# Fitting an antibody Fv to a DUF2256 protein

A lone tryptophan sat near the C-terminus of the target, a DUF2256 domain-containing protein from Collinsella aerofaciens, at the end of a helix rich in acidic side chains. The binder was an antibody Fv. No experiment backs these structures or outcomes; all were computed.

Target sequence: MIEKRCLYCGKKYLAKTKRSRFCSDRCRVNANREMIVVSKAPNTITVDTIAKSAVIMRGDAAFFDAAAQRGPVKYRKACRDISETVIEKLAEWGL

Starting design: VH: EVKLEESGGGLVQPGGSMKLSCVASRFNISNERMNWVRQSPEKGLEWVAQISDASLNYATHYAESVKGRFTISRDDSKSSVYLQMNNLRAEDTGIYYCTGGPRSNWGQGTLVTVSA VL: DIVMTQAAPSVPVTPGESVSISCRSSKSVKTKLGYDMLYWFLQRPGQSPQLLIYRASNRNSGVPDRFSGSGSGTAFTLRISRVEAEDVGVYYCMQKGPSQNTFGAGTKLELK

This is the structural model for those sequences.
């Protein structure tokens, strides 16, 4: 079992193989669904690039959310602001 | 530490026009979706308008009650958001707040009174 | 458009009591990525609204742990345990959408 971070939700999980990318079938299905949704976005970004960016940004949101709750006290506000900024931007994009 | 400060409110007759301003300090609004929200005793808090950042090409959205009469705009170089209000009606009376950011920062509000 | 409903316009309470305030939405407030974009605000007399709970269940910085949010999708609850005098005011729920935000009508918490 190998500790990895889910490409969709950003949470740590125990993977059976090194090539595992998602903590659950729900996260895998959601990542694939986002590539379809993102194809309807403005013409400045490719579908694949947008989907990869959304998966990375969700991982960052989860990481900074955890740091805002349980990390060093002096950084909690900044980590919360980063996490919420990412989540709100994803929501504005319809994701 | 973060401040949003609204200004430009006052008394105006029905059918008149008014422009509200909101200036942010210690808060970089350039990547944030910004909003105007108004408050009256009759309706409580009512969302009025929003304007996105560059990532959505500064897209705007309006409450149905103000569509066609109000225009939200921004000037990021001045850390400012504006609300142009035209053809004002009595039901537009209220305290107008500028809001935005991940913590939903609020200003102190500016009073708009529309009365004959 | 999403309609946000707070069924109780006011709730009288004795200090030390626990209370719950309900909020329902006409459509799910959940994003495609699963975030419930539901927010609770308190407006004390003479003050601007202040954020209590973000994304359904997360307390904002400085909010006492006697405040808690719960719910998902279309039904949400704000719980206040051991109500104190400074908790009086109007409580609003709000959803953040891609093209609009919508407030409930508010629930006034009053001391007896």
């Amino acid at each position: 079992m190998i500790e990895k971070r889910c490409l969709y939700c950003g949470k740590k999980y125990l993977a059976k193989t090194k090539r595992s990318r998602f903590c659950s079938d729900r996260c895998r299905v959601n990542a694939n669904r986002e590539m379809i949704v993102v194809s309807k976005a403005p013409n400045t970004i490719t579908v694949d690039t947008i989907a990869k960016s959304a998966v990375i940004m969700r991982g960052d949101a989860a990481f900074f959310d955890a740091a805002a709750q349980r990390g060093p006290v002096k950084y909690r506000k900044a980590c919360r602001d980063i996490s919420e900024t990412v989540i709100e931007k994803l929501a504005e994009w319809g994701l | 530490e973060v401040k949003l400060e609204e200004s430009g409110g006052g008394l105006v007759q029905p059918g008149g026009s008014m422009k509200l301003s909101c200036v942010a300090s210690r808060f970089n609004i350039s990547n944030e979706r910004m909003n105007w929200v108004r408050q009256s005793p009759e309706k409580g808090l009512e969302w009025v308008a929003q304007i996105s950042d560059a990532s959505l090409n500064y897209a705007t959205h309006y409450a149905e009650s103000v569509k066609g009469r109000f225009t939200i705009s921004r000037d990021d170089s001045k850390s400012s958001v504006y609300l142009q209000m035209n053809n004002l009606r009595a039901e537009d009376t209220g305290i107008y707040y500028c809001t935005g950011g991940p913590r939903s920062n609020w200003g102190q509000g500016t009073l708009v009174t529309v009365s004959a | 458009d999403i309609v946000m409903t707070q069924a109780a316009p006011s709730v009288p309470v004795t200090p030390g009591e626990s209370v719950s305030i309900s909020c329902r939405s006409s459509k799910s407030v959940k994003t495609k990525l699963g975030y419930d974009m539901l927010y609770w605000f308190l407006q004390r007399p003479g003050q601007s609204p202040q954020l209590l709970i973000y994304r359904a269940s997360n307390r904002n910085s400085g909010v006492p742990d006697r405040f808690s949010g719960s719910g998902s999708g279309t039904a949400f609850t704000l719980r206040i345990s051991r109500v104190e005098a400074e908790d009086v005011g109007v409580y609003y729920c709000m959803q953040k959408g891609p093209s609009q935000n919508t407030f409930g009508a508010g629930t006034k918490l009053e001391l007896k």

Numbering runs sequentially along each chain. Binder residues are marked VH or VL, and unmarked residues belong to the target. Each round was built on, and compared with, the best design so far, called the working design.

## Round 1

VL Y35F with VL Y39F probably left the binder holding the target about as tightly. In CDR-L1, VL Phe35 lay against Ile87 and VL Phe39 grazed Glu88, as the tyrosines had, suggesting that neither hydroxyl mattered much here. Neither replacement was kept.

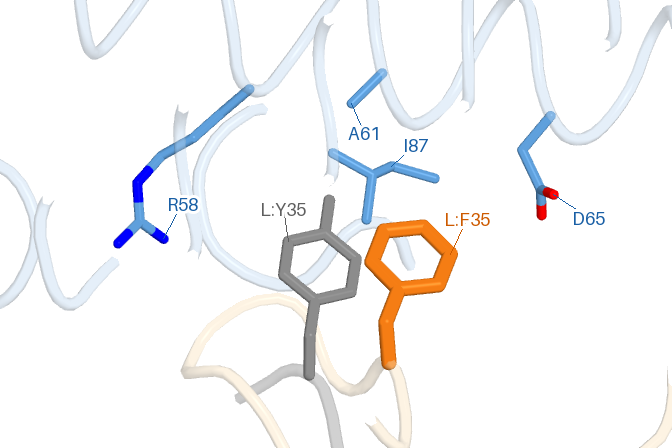
VL Y35F near Asp65 and Ile87, with the old side chain gray, the new one orange and target residues blue. In every panel, a dashed line is a polar contact in that particular model; some don't hold up in repeat predictions, and the text doesn't count them.

## Round 2

The VL T31N, VL L33Y form was predicted to grip the target less tightly and was dropped. In CDR-L1, VL Thr31 had rested on Ala91, while VL Leu33 met Arg58, Leu90 and Leu95. More polar groups may have suited this largely nonpolar patch poorly, but the variant could not be placed reliably.

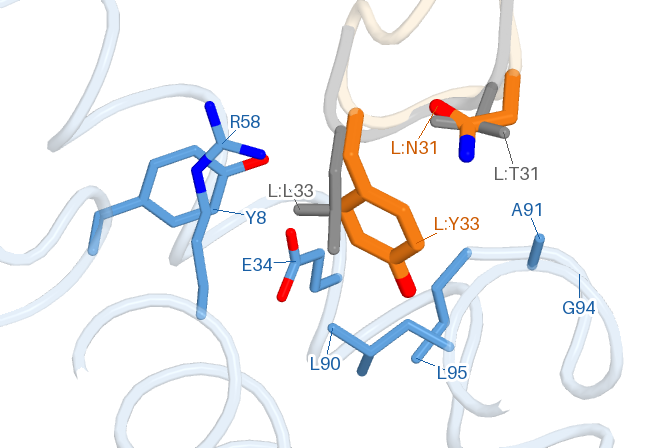
VL L33Y and VL T31N, laid onto the earlier pose near Arg58, Ala91 and Leu95.

## Round 3

VH S55W with VL Y54V had a roughly neutral influence on predicted binding. In CDR-H2, VH Trp55 gave up serine's hydrogen bond to Trp93 but extended its packing to Ile45, Ile50 and Ser53. The smaller framework residue VL Val54 touched Glu84 but no longer Arg80. Gains and losses may have cancelled, and the working design stood.

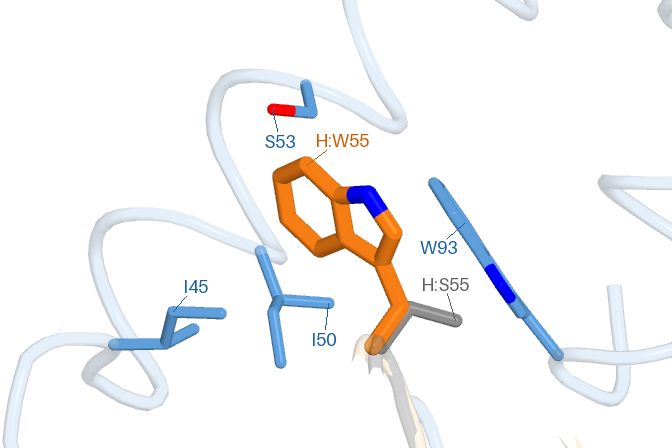
VH S55W among Ile45, Ile50, Ser53 and Trp93, with the old binder laid onto the new pose.

## Round 4

VH R33Y with VL Y35L probably left the binder attached far less tightly, and both were discarded. VH Arg33, in CDR-H1, had lain against Glu92, and VL Tyr35 against Ile87. Removing positive charge beside an acidic helix was a plausible cause, though no dependable pose emerged.

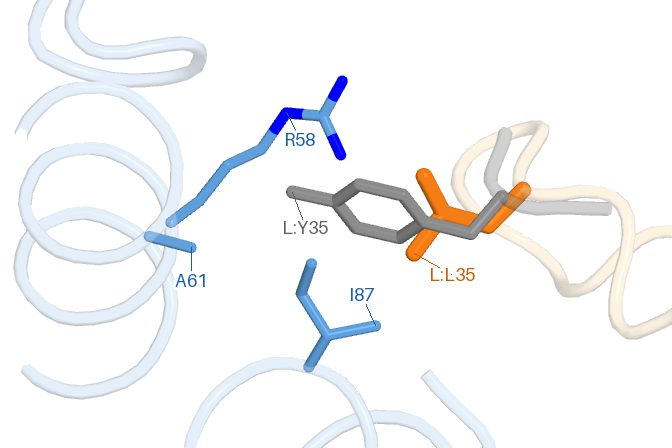
VL Y35L, laid onto the earlier pose near Ala61 and Ile87.

## Round 5

The VL Y35W, VL R55H form was expected to grip about as tightly and was set aside. VL Trp35 reached Asp65 as well as Ile87. In CDR-L2, VL His55 exchanged arginine's salt bridge with Glu84 for a hydrogen bond to Glu88. VH Arg103 now paired with Glu84, perhaps compensating.

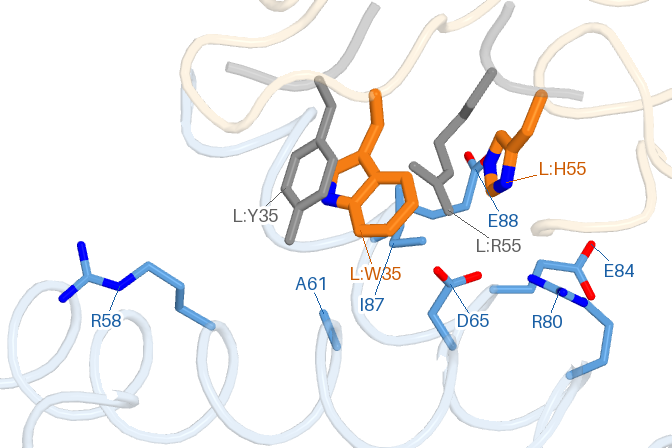
VL R55H and VL Y35W near Asp65, Glu84, Ile87 and Glu88.

## Round 6

VL Y35R with VL R55H had little influence on modelled binding. VL Arg35 formed a salt bridge with Asp65 while still lying on Ile87, and VL His55 again traded the Glu84 bridge for a hydrogen bond to Glu88. Moving the charge apparently gained nothing overall, and the working design stayed.

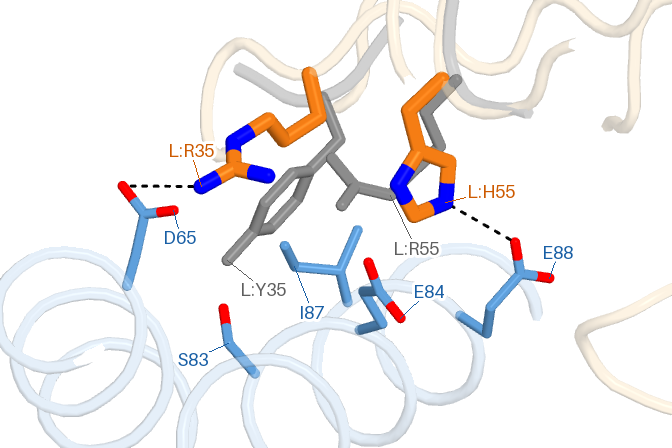
VL R55H and VL Y35R near Asp65, Glu84 and Glu88, with the old binder laid onto the new pose.

## Round 7

VH P102A with VL Y39G probably left binding about as tight, and neither was retained. VH Pro102, in CDR-H3, had only brushed Glu84, Thr85 and Glu88, and alanine still brushed Glu88. VL Gly39 lost tyrosine's faint contact with that glutamate. Such marginal contacts seemed cheap to lose.

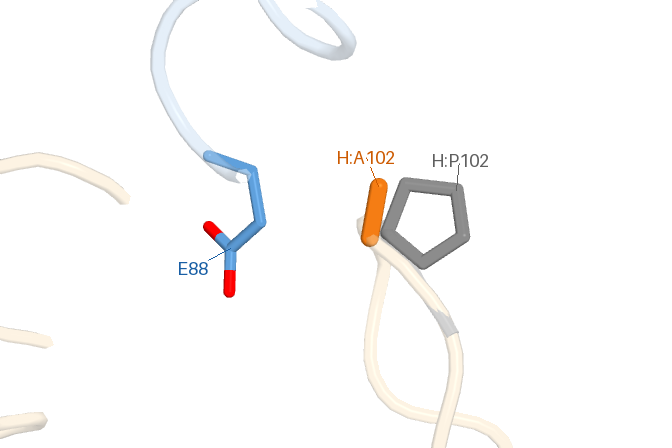
VH P102A beside Glu88, with the old binder laid onto the new pose.

## Round 8

The VH N31V, VL Y54K form was predicted to grip about as well and was not adopted. In CDR-H1, VH Val31 preserved the hydrogen bond to Lys89, which ran through the backbone. As the pose shifted, VL Lys54 gained a salt bridge with Glu84 but lost tyrosine's packing on Arg80, possibly an even exchange.

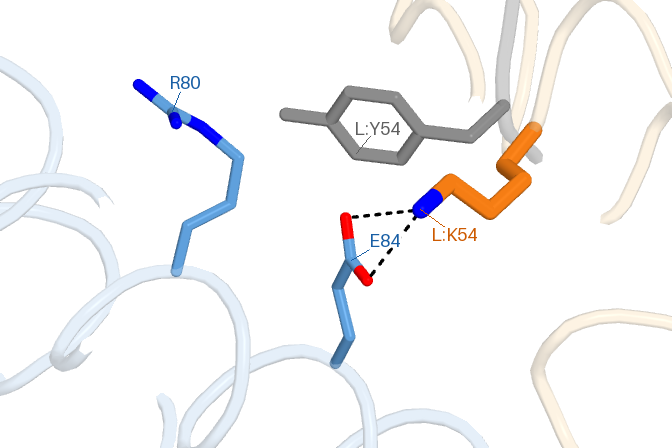
VL Y54K beside Arg80 and Glu84.

## Round 9

VL R55Y with VL P98V favored predicted binding, and the variant became the working design. VL Tyr55 gave up the Glu84 salt bridge, escaped the like charge of Arg80 and hydrogen-bonded to Glu88. In CDR-L3, VL Val98 skimmed Ala91 and Glu92, as proline had, and also Gly94. The pose shifted, and VH Arg103 switched its salt bridge from Asp81 to Glu84. Neither replacement could be credited alone.

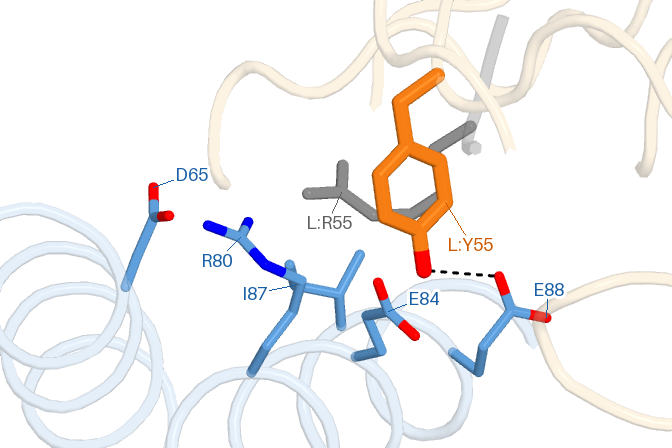
VL R55Y among Arg80, Glu84, Ile87 and Glu88.

## Round 10

VH E32Q with VL L33F probably left the binder holding on more tightly, and both were carried forward. In CDR-H1, VH Glu32 had barely reached Lys89; glutamine hydrogen-bonded to Thr85 and removed a negative charge near the acidic helix. VL Leu33 had by now packed only on Arg58, whereas phenylalanine also covered Leu7, Gly10 and Ala61 and restored a backbone hydrogen bond with Leu95. In the shifted pose, VH Arg33 formed salt bridges with Glu88 and Glu92. Better charge matching and broader packing may both have helped.

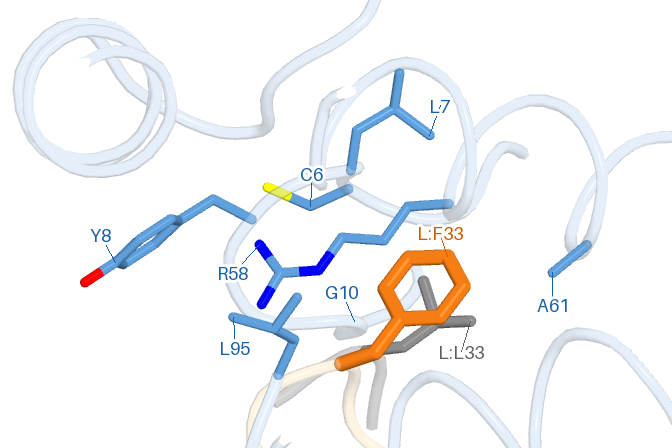
VL L33F among Leu7, Gly10, Arg58, Ala61 and Leu95, with the old binder laid onto the new pose.

## Round 11

The VH R103L, VL Y35M form was expected to grip far less tightly and was rejected. VH Arg103, in CDR-H3, had been paired with Asp81 again, and VL Tyr35 had hydrogen-bonded to Asp65. Neither hydrophobic replacement could reproduce those side-chain bonds, but without a trustworthy pose the cause remained uncertain.

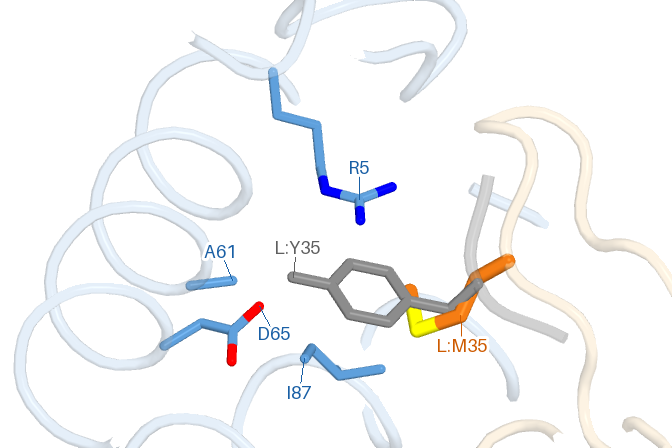
VL Y35M, laid onto the earlier pose near Asp65 and Ile87.

## Round 12

VL Y55R favored computed binding and entered the working design. Like tyrosine, the restored arginine lay against Glu84 and Ile87, but it also formed salt bridges with Asp65 and Glu84. VL Asn58 gained a hydrogen bond to Gln69, and VL Phe33 settled onto Leu90 and Leu95. This single replacement showed arginine to be preferred in this setting, plausibly because it now spanned the acids of neighboring helices.

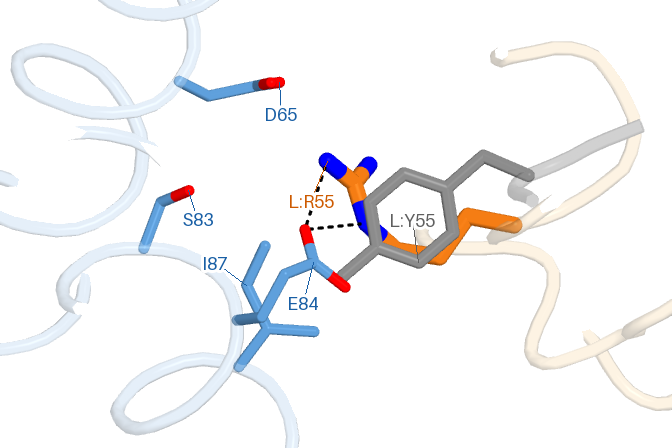
VL Y55R near Asp65, Glu84 and Ile87.

## Round 13

VL Y54R probably left the binder attached far less tightly and was not kept. Arginine gained a salt bridge with Glu84, but sat close to the positive Arg80 and lost tyrosine's hydrogen bond to Gln69. VL Asn58 and VL Asn60 also lost their bonds to Gln69 and Arg80. Valine and lysine had been tolerated here before this network formed, so its disruption seemed a better explanation than charge alone.

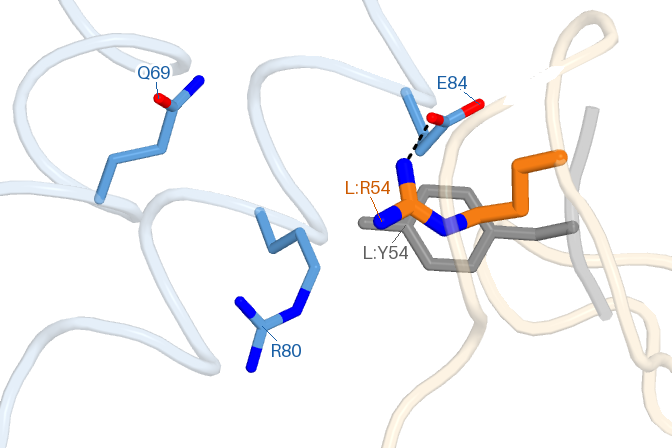
VL Y54R among Gln69, Arg80 and Glu84.

## Round 14

The VH R33T, VH P102T form was predicted to grip far less tightly and was discarded. VH Thr33 offered only a hydrogen bond and packing to Glu92, where arginine had made salt bridges with Glu88 and Glu92. VH Thr102 hydrogen-bonded to Asp81, on which proline had rested. As in round 4, losing VH Arg33 was a likely cause, though it was never tested alone.

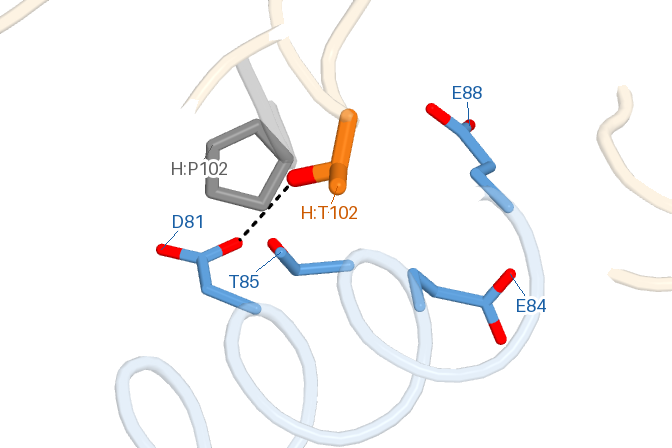
VH P102T near Asp81, Glu84 and Thr85.

## Round 15

VL R55K with VL N60L strongly disfavored modelled binding, so the working design stood. VL Lys55 kept the Glu84 bridge, but lost Asp65 and sat near Arg80. In CDR-L2, VL Leu60 could not maintain asparagine's hydrogen bond to Arg80. Lysine may have lacked the reach of arginine's broad guanidinium group, but either replacement could have been responsible.

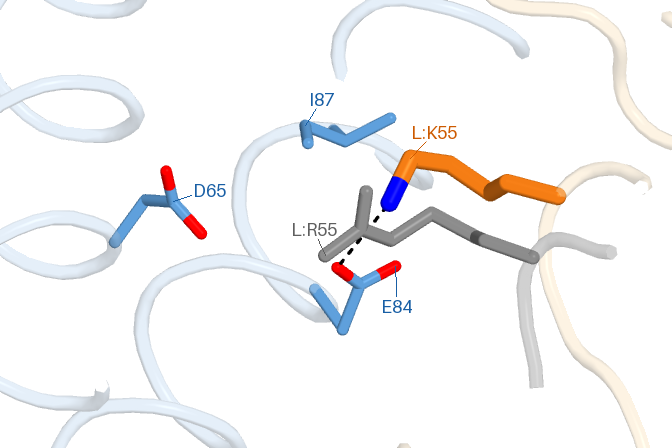
VL R55K near Asp65, Glu84 and Ile87.

## Round 16

VH S55A with VL Y39R probably left the binder holding far less tightly, and both were dropped. VH Ala55 lacked the hydroxyl that had bonded to Lys89. VL Arg39 formed salt bridges with Glu84 and Glu88, where tyrosine had only grazed Glu84. Those acids already had partners, so the new charge may have competed with them, but the contacts did not readily explain so large a loss.

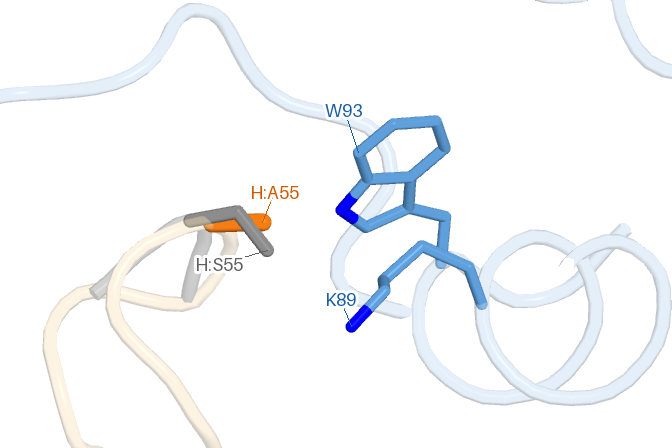
VH S55A near Lys89 and Trp93, with the old binder laid onto the new pose.

## The final design

The best design came from round 12 and differed from the start by VH E32Q, VL L33F and VL P98V. It was predicted to bind far better than the starting design, with a confidently modelled interface.

Final design: VH: EVKLEESGGGLVQPGGSMKLSCVASRFNISNQRMNWVRQSPEKGLEWVAQISDASLNYATHYAESVKGRFTISRDDSKSSVYLQMNNLRAEDTGIYYCTGGPRSNWGQGTLVTVSA VL: DIVMTQAAPSVPVTPGESVSISCRSSKSVKTKFGYDMLYWFLQRPGQSPQLLIYRASNRNSGVPDRFSGSGSGTAFTLRISRVEAEDVGVYYCMQKGVSQNTFGAGTKLELK

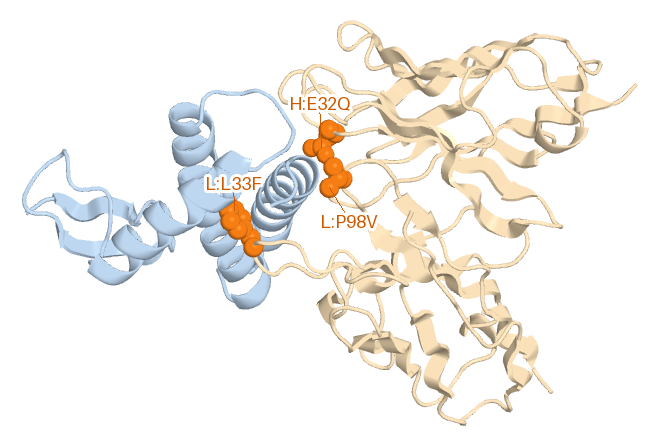
The final complex, with the target pale blue, the binder pale orange and side chains that differ from the start as orange spheres.

## What the target wanted

The predictions favored well-placed positive side chains facing the target's acids: VH Arg33 at Glu88 and Glu92, VH Arg103 at Asp81, VL Arg55 at Asp65 and Glu84, and VL Lys96 at Glu88. Lys89 was met by VH Asp53 and VH Ser55, while neutral polar groups at VH Gln32, VL Tyr54, VL Asn58 and VL Asn60 served Thr85, Gln69 and Arg80.

Hydrophobic packing completed the favored interface, with VL Phe33 on Arg58, Leu90 and Leu95, VL Tyr35 and VL Met37 on Ile87, and VH Leu56 on Trp93. VL Val98 was retained, though its own contribution was never isolated.

The predictions argued against removing VH Arg33 or VH Arg103 and against disturbing the network around Gln69 and Arg80, although only VL Y54R among those changes was tested alone. Extra arginines at VL 54 or VL 39 came with much weaker predicted binding despite their new salt bridges.